# Designing a minibinder for a DUF4258 domain-containing protein

The target is a DUF4258 domain-containing protein from Bdellovibrionota, possibly a single domain of it.

Target sequence: MRREYQIKELRINGKVINKVIIDEHVDKHVDHIDDSLVLKIVTLLDGRDFTPIRNQDGFNYFATNINYECKCYKLVWLLENDYFYIGVITLFRDRRLE

Starting binder sequence: MLERLESIADRWEKKIPPHMKFAFEVWKENFLDLYREYHNTPEGRELIRELWQEMVDFFRPFIGDDPDIQILN

Structure prediction before any mutation:
Amino acid sequence: MRREYQIKELRINGKVINKVIIDEHVDKHVDHIDDSLVLKIVTLLDGRDFTPIRNQDGFNYFATNINYECKCYKLVWLLENDYFYIGVITLFRDRRLE
Amino acid sequence: MLERLESIADRWEKKIPPHMKFAFEVWKENFLDLYREYHNTPEGRELIRELWQEMVDFFRPFIGDDPDIQILN
Repeated sequence: MRREYQIKELRINGKVINKVIIDEHVDKHVDHIDDSLVLKIVTLLDGRDFTPIRNQDGFNYFATNINYECKCYKLVWLLENDYFYIGVITLFRDRRLE
Repeated sequence: MLERLESIADRWEKKIPPHMKFAFEVWKENFLDLYREYHNTPEGRELIRELWQEMVDFFRPFIGDDPDIQILN
């Protein structure tokens, strides 16, 4: 079941974002990844501009490394044209740089 | 072994629905980079196995039961 959260207003790529939708496949059984962490990492995107890696079917897709609490994560996310939410597709620990 | 892992990942990619293909590509590239850089130490091989398992667990609804899931065991 996908999850939706209202959040404080963020500005990403010049867009105002006030909702996070987390994909149903984001696994809550991984001990170090939960919705609270996902939401925190998303807020770290505030005030930044990002170049999409792929643009397809009205979606812009991104993969962004975020350092949080001395760990490096890869956030895989999207923005839908003309909408004011961020979609989180997956989040995992990126151990290549640790 | 790298060629085998690449071949497995390429085969699995064909089973990934279009809306999840981008995420699979990100996981695949992260995994292959980790393998290329770290496979020659015991600590590196442990990290590789952990990432492989995380990737498999995330994408299992699409790739199903495949004997190659256990290739790094």

All structures and effects described here are computed predictions, and none has been confirmed by experiment.

## Helix 2 and the target's strands

Q: The starting binder serves as the reference, meaning the best design so far. What does the replacement F22L do in its helix 2?

A: It is predicted to be strongly deleterious, so the reference stands. Binder F22 lies against the target's strand residues I53, R54, Y61, F62, A63 and V76, whereas the leucine mutant cannot be placed reliably on the target. Leucine is hydrophobic too, but probably lacks the size and flat face to cover this patch.

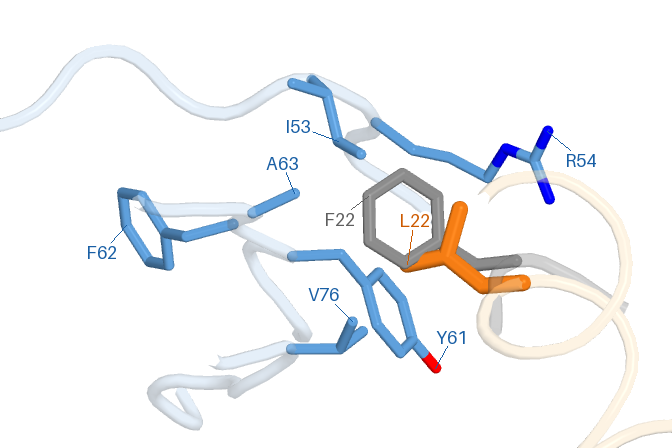
F22L is shown with the old side chain in gray, the new one in orange, and target I53, R54, Y61, F62, A63 and V76 in blue. Only one of the repeated predictions is pictured each time, with dashes for its possible hydrogen bonds; the discussion ignores those that don't recur across predictions.

Q: How does the binder fare with W27A/E50Y, in helices 2 and 3?

A: The pair is predicted to be highly deleterious and is discarded. Binder W27 hydrogen-bonds to target T90 and rests on T90 and F92, while binder E50 only grazes target R95. The mutant has no dependable pose. Removing the large ring is the likelier cause, though the two replacements are not tested separately.

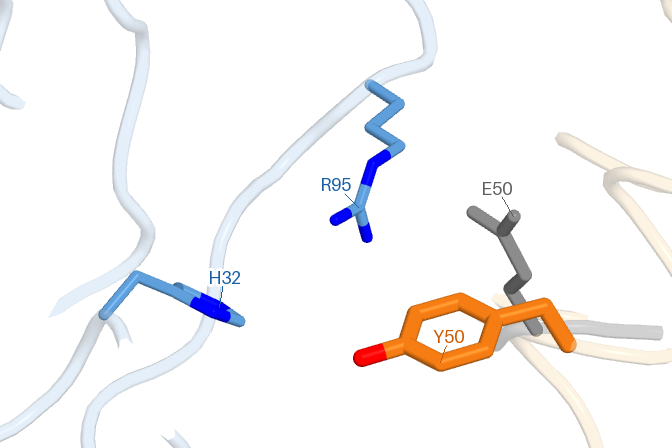
E50Y appears near target H32 and R95, with the mutant superimposed on the earlier design's pose.

Q: What follows from H19F in binder helix 2?

A: A beneficial effect is predicted, and this mutant becomes the reference. The histidine has no lasting contact with the target, but phenylalanine settles against target H25, which binder M20 now reaches as well. The less polar ring seems to extend the packed surface onto this target loop.

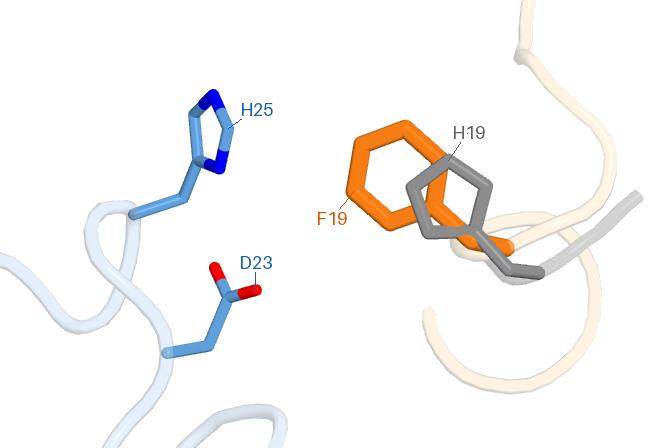
H19F is shown with target D23 and H25.

Q: What is the effect of M20A/F22Y, both in helix 2?

A: The combination is predicted to be severely deleterious and is not kept. In the reference, binder M20 touches target H25 and I89, and binder F22 covers the patch around target Y61. No trustworthy pose emerges for the mutant. Either the shortened side chain at 20 or the added hydroxyl at 22 could be responsible.

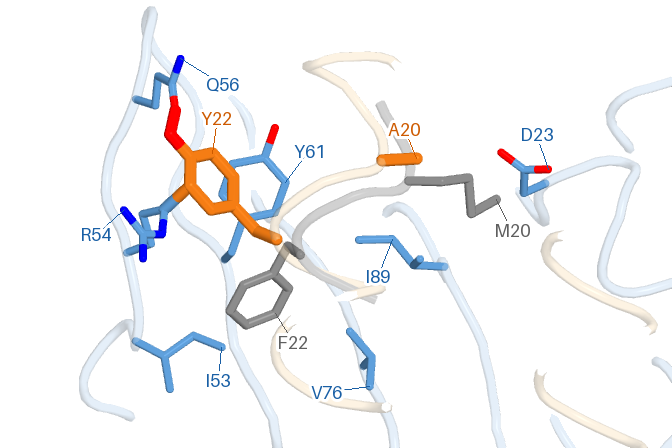
M20A and F22Y are drawn among target D23, I53, R54, Q56, Y61, V76 and I89.

## The target's C-terminal segment and neighboring strands

Q: What happens with N30T in helix 2 together with L51Q in helix 3?

A: N30T/L51Q is predicted to be beneficial, and both replacements enter the reference. Binder T30 gives up the asparagine's hydrogen bond to target D94 and fits against F92, D94 and R96. Binder L51 leans on target F92, whereas Q51 hydrogen-bonds to the backbone of target R93 and R95. Binder E50 also gains contact with target R95, and binder F58 with target H29. An amide is well suited to exposed backbone, but the credit belongs to the pair.

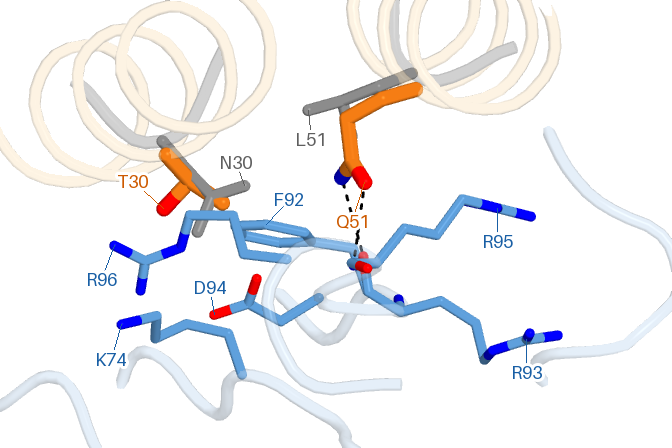
N30T and L51Q are shown beside target K74 and F92 through R96.

Q: How does F22Y behave alone in helix 2?

A: It is predicted to be strongly deleterious, and F22 stays. The tyrosine still touches target I53, Y61, F62 and V76, and even hydrogen-bonds to the backbone of target F62 and A63. However, it loses target R54, and binder F58 parts from target H29. Accommodating the hydroxyl may shift the ring at a cost the new bonds do not repay.

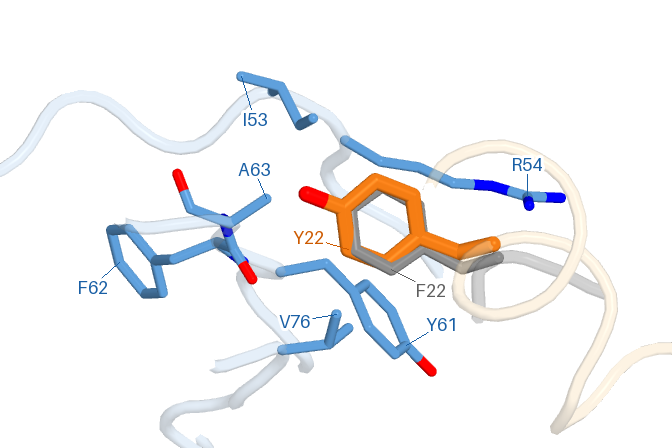
F22Y is drawn against target I53, R54, Y61, F62, A63 and V76.

## Helix 3 and the target's loops

Q: What does F19S/E54F, spanning helices 2 and 3, do?

A: The predicted effect is highly deleterious, leaving the reference unchanged. Binder S19 no longer reaches target H25. Binder F54 keeps the glutamate's contact with target V30 but cannot form its salt bridge with target R95. Also lost are binder W27's hydrogen bond to target T90 and the links from binder E50 and Q51 to target R95. Both replacements remove interactions, so both may contribute.

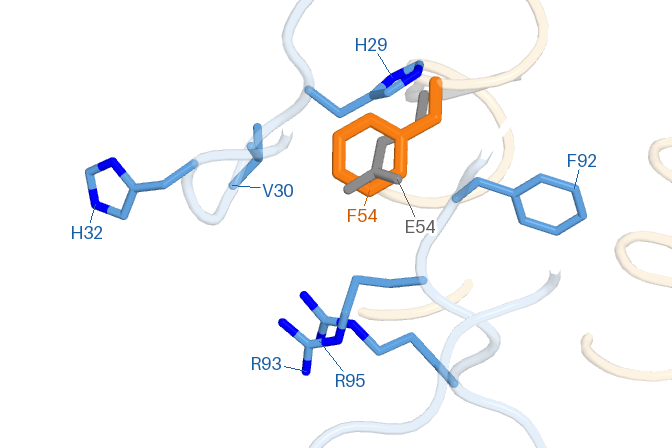
E54F is shown with target H29, V30, H32, F92, R93 and R95.

Q: And E54L by itself, in helix 3?

A: This mutant is predicted to be deleterious, though less drastically, and is set aside. Leucine touches target D31 in place of V30, and the salt bridge to target R95 disappears. Binder E50 and Q51 again lose their links to R95, and binder D57 leaves target H29, while binder D33 gains packing on target R96. Since both hydrophobic replacements at 54 coincide with the same losses around R95, the glutamate probably positions that arginine for its neighbors.

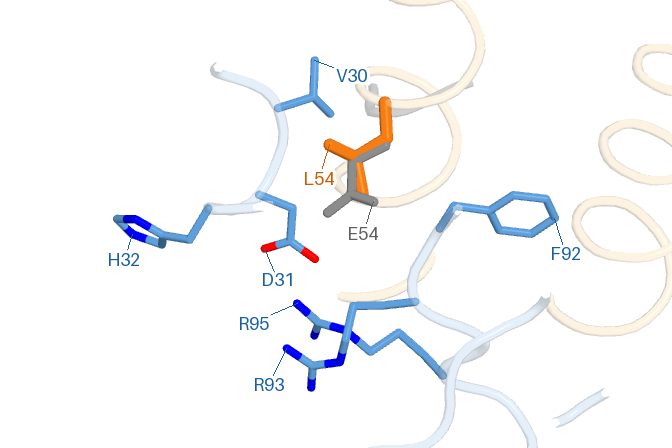
E54L is shown near target V30, D31, H32, F92, R93 and R95.

Q: How do W27Y in helix 2 and L47K in helix 3 act together?

A: W27Y/L47K is predicted to be beneficial and becomes the new reference. Like tryptophan, binder Y27 hydrogen-bonds to target T90 and lies on T90 and F92. Binder K47 trades the leucine's contact with target R95 for a hydrogen bond to the backbone of target E98. Binder Q51 now also packs against target R95, and binder E54 reaches target F92 and bonds to the R93 backbone. The smaller ring may let helix 3 settle closer, or the lysine may secure the target's tail; this mutant cannot distinguish the two.

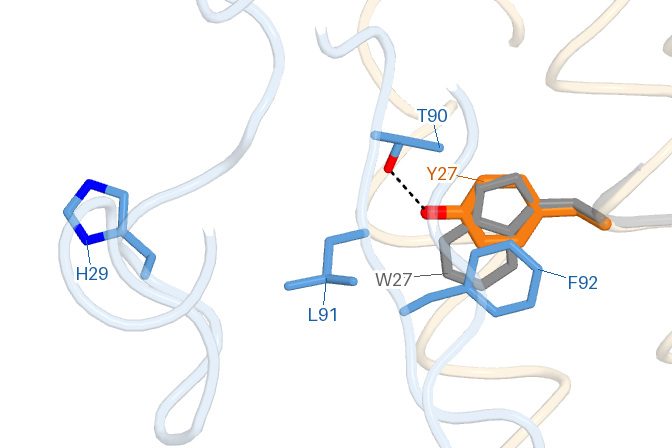
W27Y is drawn with target H29, T90, L91 and F92.

## Side chains around the rim

Q: What comes of F24Y/F62W, in helices 2 and 3?

A: The pair is predicted to be neutral, so the reference is retained. Binder position 24 makes no persistent target contact with either ring, and binder W62 rests on target H25 just as F62 does. The larger aromatic finds no additional partner.

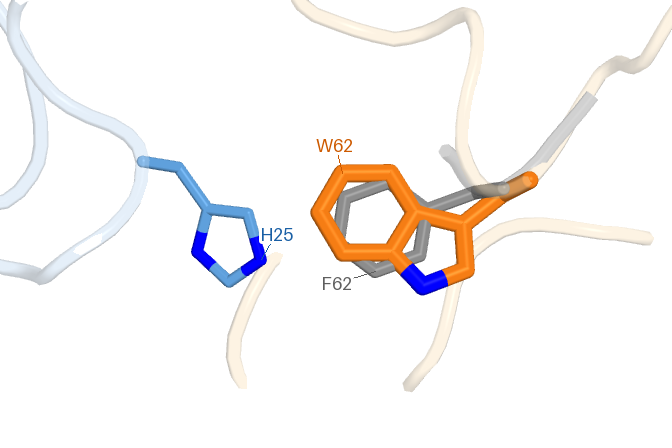
F62W is shown next to target H25.

Q: What about N40G/I71V, both in loop regions of the binder?

A: A neutral effect is predicted, and neither replacement is adopted. The old and new residues all lack steady contact with the target, so trimming them presumably leaves the interface undisturbed.

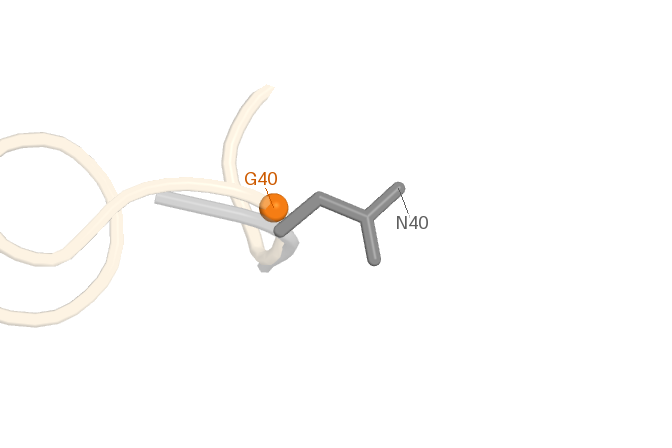
N40G is shown with no target residue close enough to draw.

## The surface around target T90, F92 and R95

Q: What is the result of Y27I/T30N in helix 2?

A: It is predicted to be severely deleterious, and Y27 and T30 remain. Binder I27 still touches target F92 but neither packs on T90 nor hydrogen-bonds to it. Binder N30 forms hydrogen bonds to target D94 and R96, yet binder M20 loses target H25 and binder E54 loses target F92. Tryptophan and tyrosine both offer position 27 a ring and a hydrogen-bond donor, so losing these is a plausible cause, although T30N may share the blame.

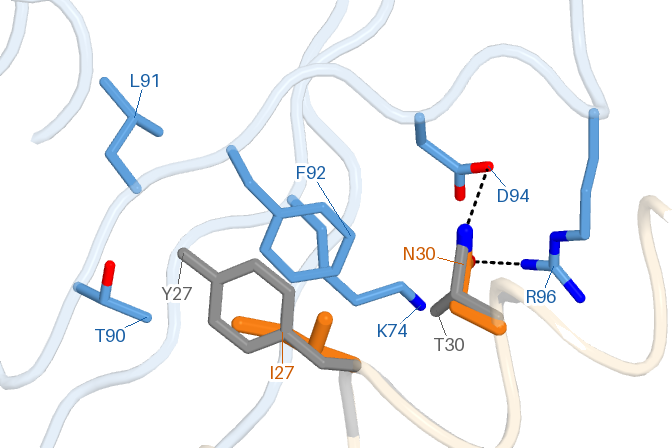
Y27I and T30N are drawn with target K74, T90, L91, F92, D94 and R96.

Q: How does E50G/Q51I in helix 3 compare with the reference?

A: This mutant is predicted to be strongly deleterious and is dropped. Glycine removes binder E50's salt bridge and packing with target R95, and may also loosen the helix. Binder I51 touches target F92, but its side chain cannot bond to the R93 and R95 backbone. Binder K47 picks up target R95, while binder L34 loses it, binder Y38 loses its bond to the target R96 backbone, and binder E54 leaves target F92. The polar network around the target's tail appears to unravel.

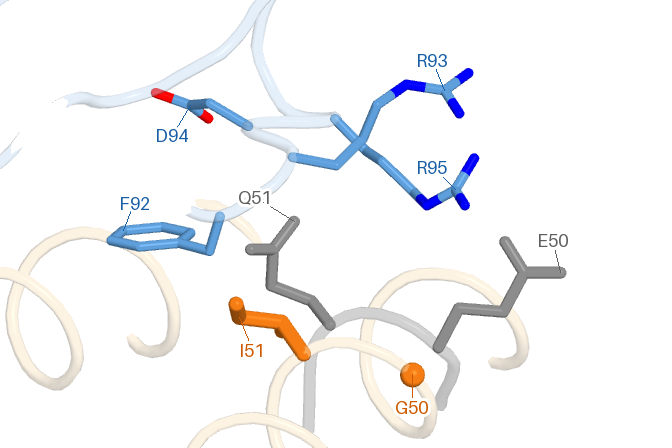
E50G and Q51I are shown beside target F92, R93, D94 and R95.

Q: What does Q51M in helix 3 do when joined by Q70G in a binder loop?

A: Q51M/Q70G is predicted to be highly deleterious, so the reference holds. Binder M51 lies on target F92 and forfeits the glutamine's backbone hydrogen bonds. Binder K47 gains target R95, but binder Y27 detaches from target T90, and binder E54 moves from target F92 toward the like-charged target D31. Position 70 has no steady target contact before or after, which points to 51. Leucine, isoleucine and methionine there all settle on F92, suggesting that the amide matters more than side-chain length.

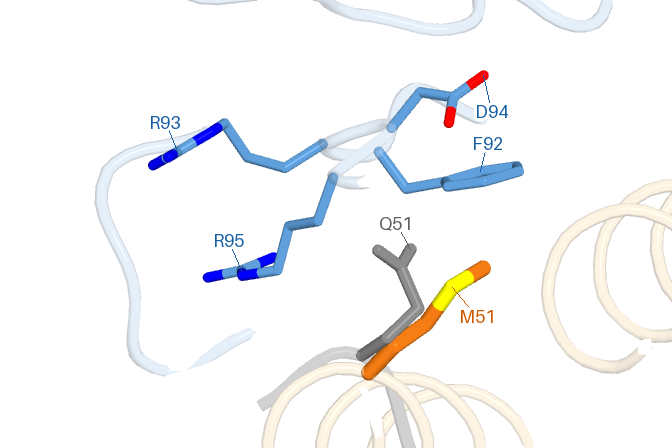
Q51M is drawn with target F92, R93, D94 and R95.

## Along helix 2

Q: What is the effect of F22M/E29R in this helix?

A: The prediction is strongly deleterious, and the mutant is abandoned. It has no reliable pose. Binder E29 has no steady target partner to lose, so suspicion falls on removing F22 from the patch around target Y61 and V76. Flexible methionine probably cannot mimic the rigid ring, though a role for E29R is not excluded.

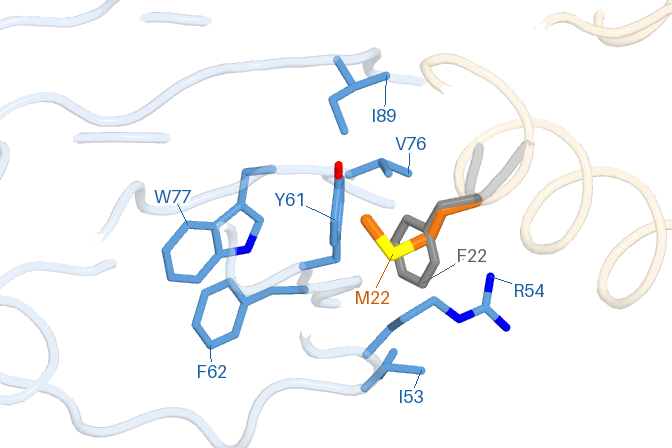
F22M appears among target I53, R54, Y61, F62, V76, W77 and I89, with the mutant superimposed on the earlier design's pose.

Q: What does K28R do in the same helix?

A: It is predicted to be neutral and is not carried forward. The positive charge is preserved, and neither side chain holds a contact with the target.

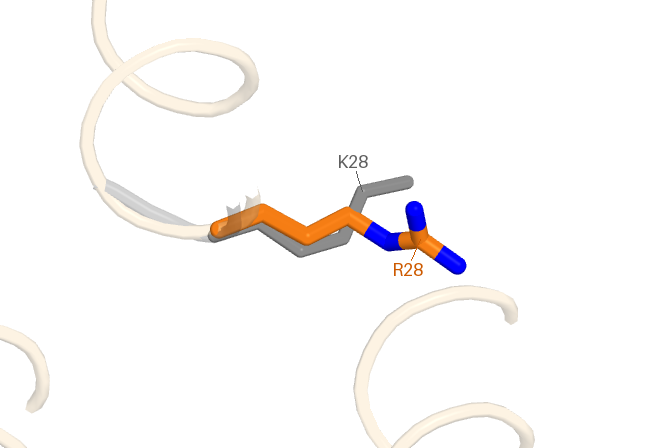
K28R is shown without target residues, as none lies near enough.

## Helix 3 and the adjoining loop

Q: How does the binder respond to M55A in helix 3?

A: The replacement is predicted to be deleterious, so M55 stays. Neither residue steadily touches the target, so direct contacts do not explain the result. Elsewhere, binder Y27 loses its hydrogen bond and packing with target T90, binder E54 approaches the like-charged target D31, and binder D57 meets target V30. Methionine may brace the binder internally, keeping its contact residues aligned.

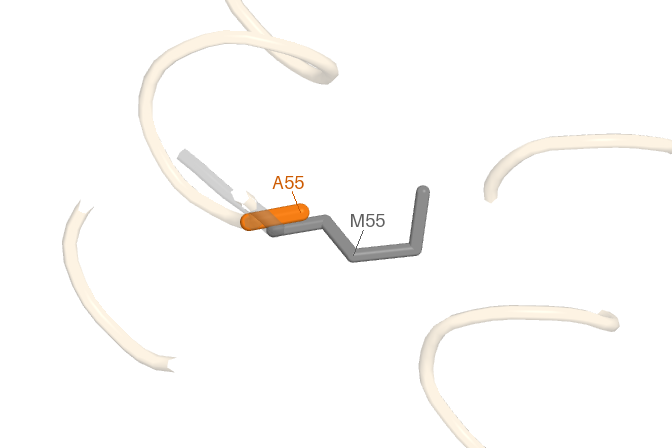
M55A is shown with no target residue within drawing range.

Q: What follows from D65N in the binder loop after helix 3?

A: The effect is predicted to be neutral, and the reference is kept. Neither residue engages the target, and removing this negative charge seems to matter little.

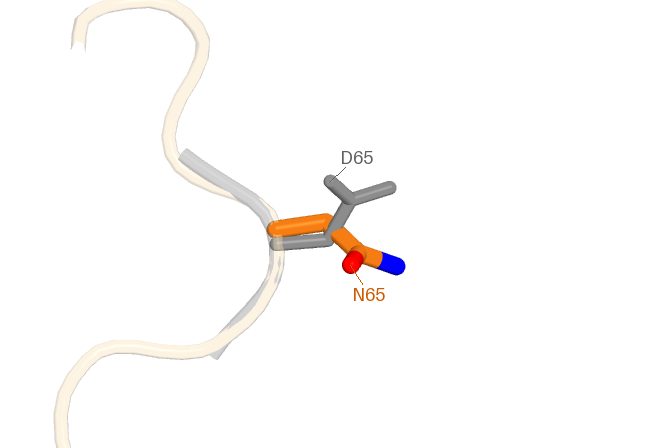
D65N is shown with no target residue nearby to draw.

## What the target wants from a binder

The best design carries H19F/W27Y/N30T/L47K/L51Q. It has a confidently modelled interface and is predicted to be a large improvement on the starting binder.

Final binder sequence: MLERLESIADRWEKKIPPFMKFAFEVYKETFLDLYREYHNTPEGREKIREQWQEMVDFFRPFIGDDPDIQILN

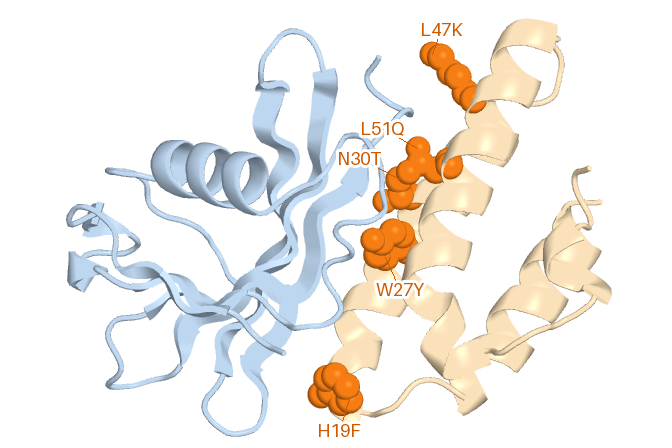
The whole final complex shows the target in pale blue and the binder in pale orange, with side chains that differ from the start as orange spheres.

Against the target's strands, the predictions favor phenylalanine at binder position 22; every mutant with leucine, tyrosine or methionine there fares far worse. At binder 27 they favor a ring that can hydrogen-bond to target T90 while covering F92, as tyrosine and tryptophan do. Target H25 suits nonpolar partners, supplied by binder F19, M20, F58 and F62.

Toward the target's tail, the predictions favor polar side chains: glutamine at binder 51 for the R93 and R95 backbone, and glutamates at binder 50 and 54 for R95's charge. Binder T30, against target F92, D94 and R96, and binder K47, bonded to the target E98 backbone, also belong to the best design, though each is supported only as part of a pair.

The predictions argue against hydrophobic replacements at binder 51 or 54, and against shrinking M55, even though it makes no steady target contact. The mild changes tried at binder 24, 28, 40, 62, 65 and 71 offer no predicted gain.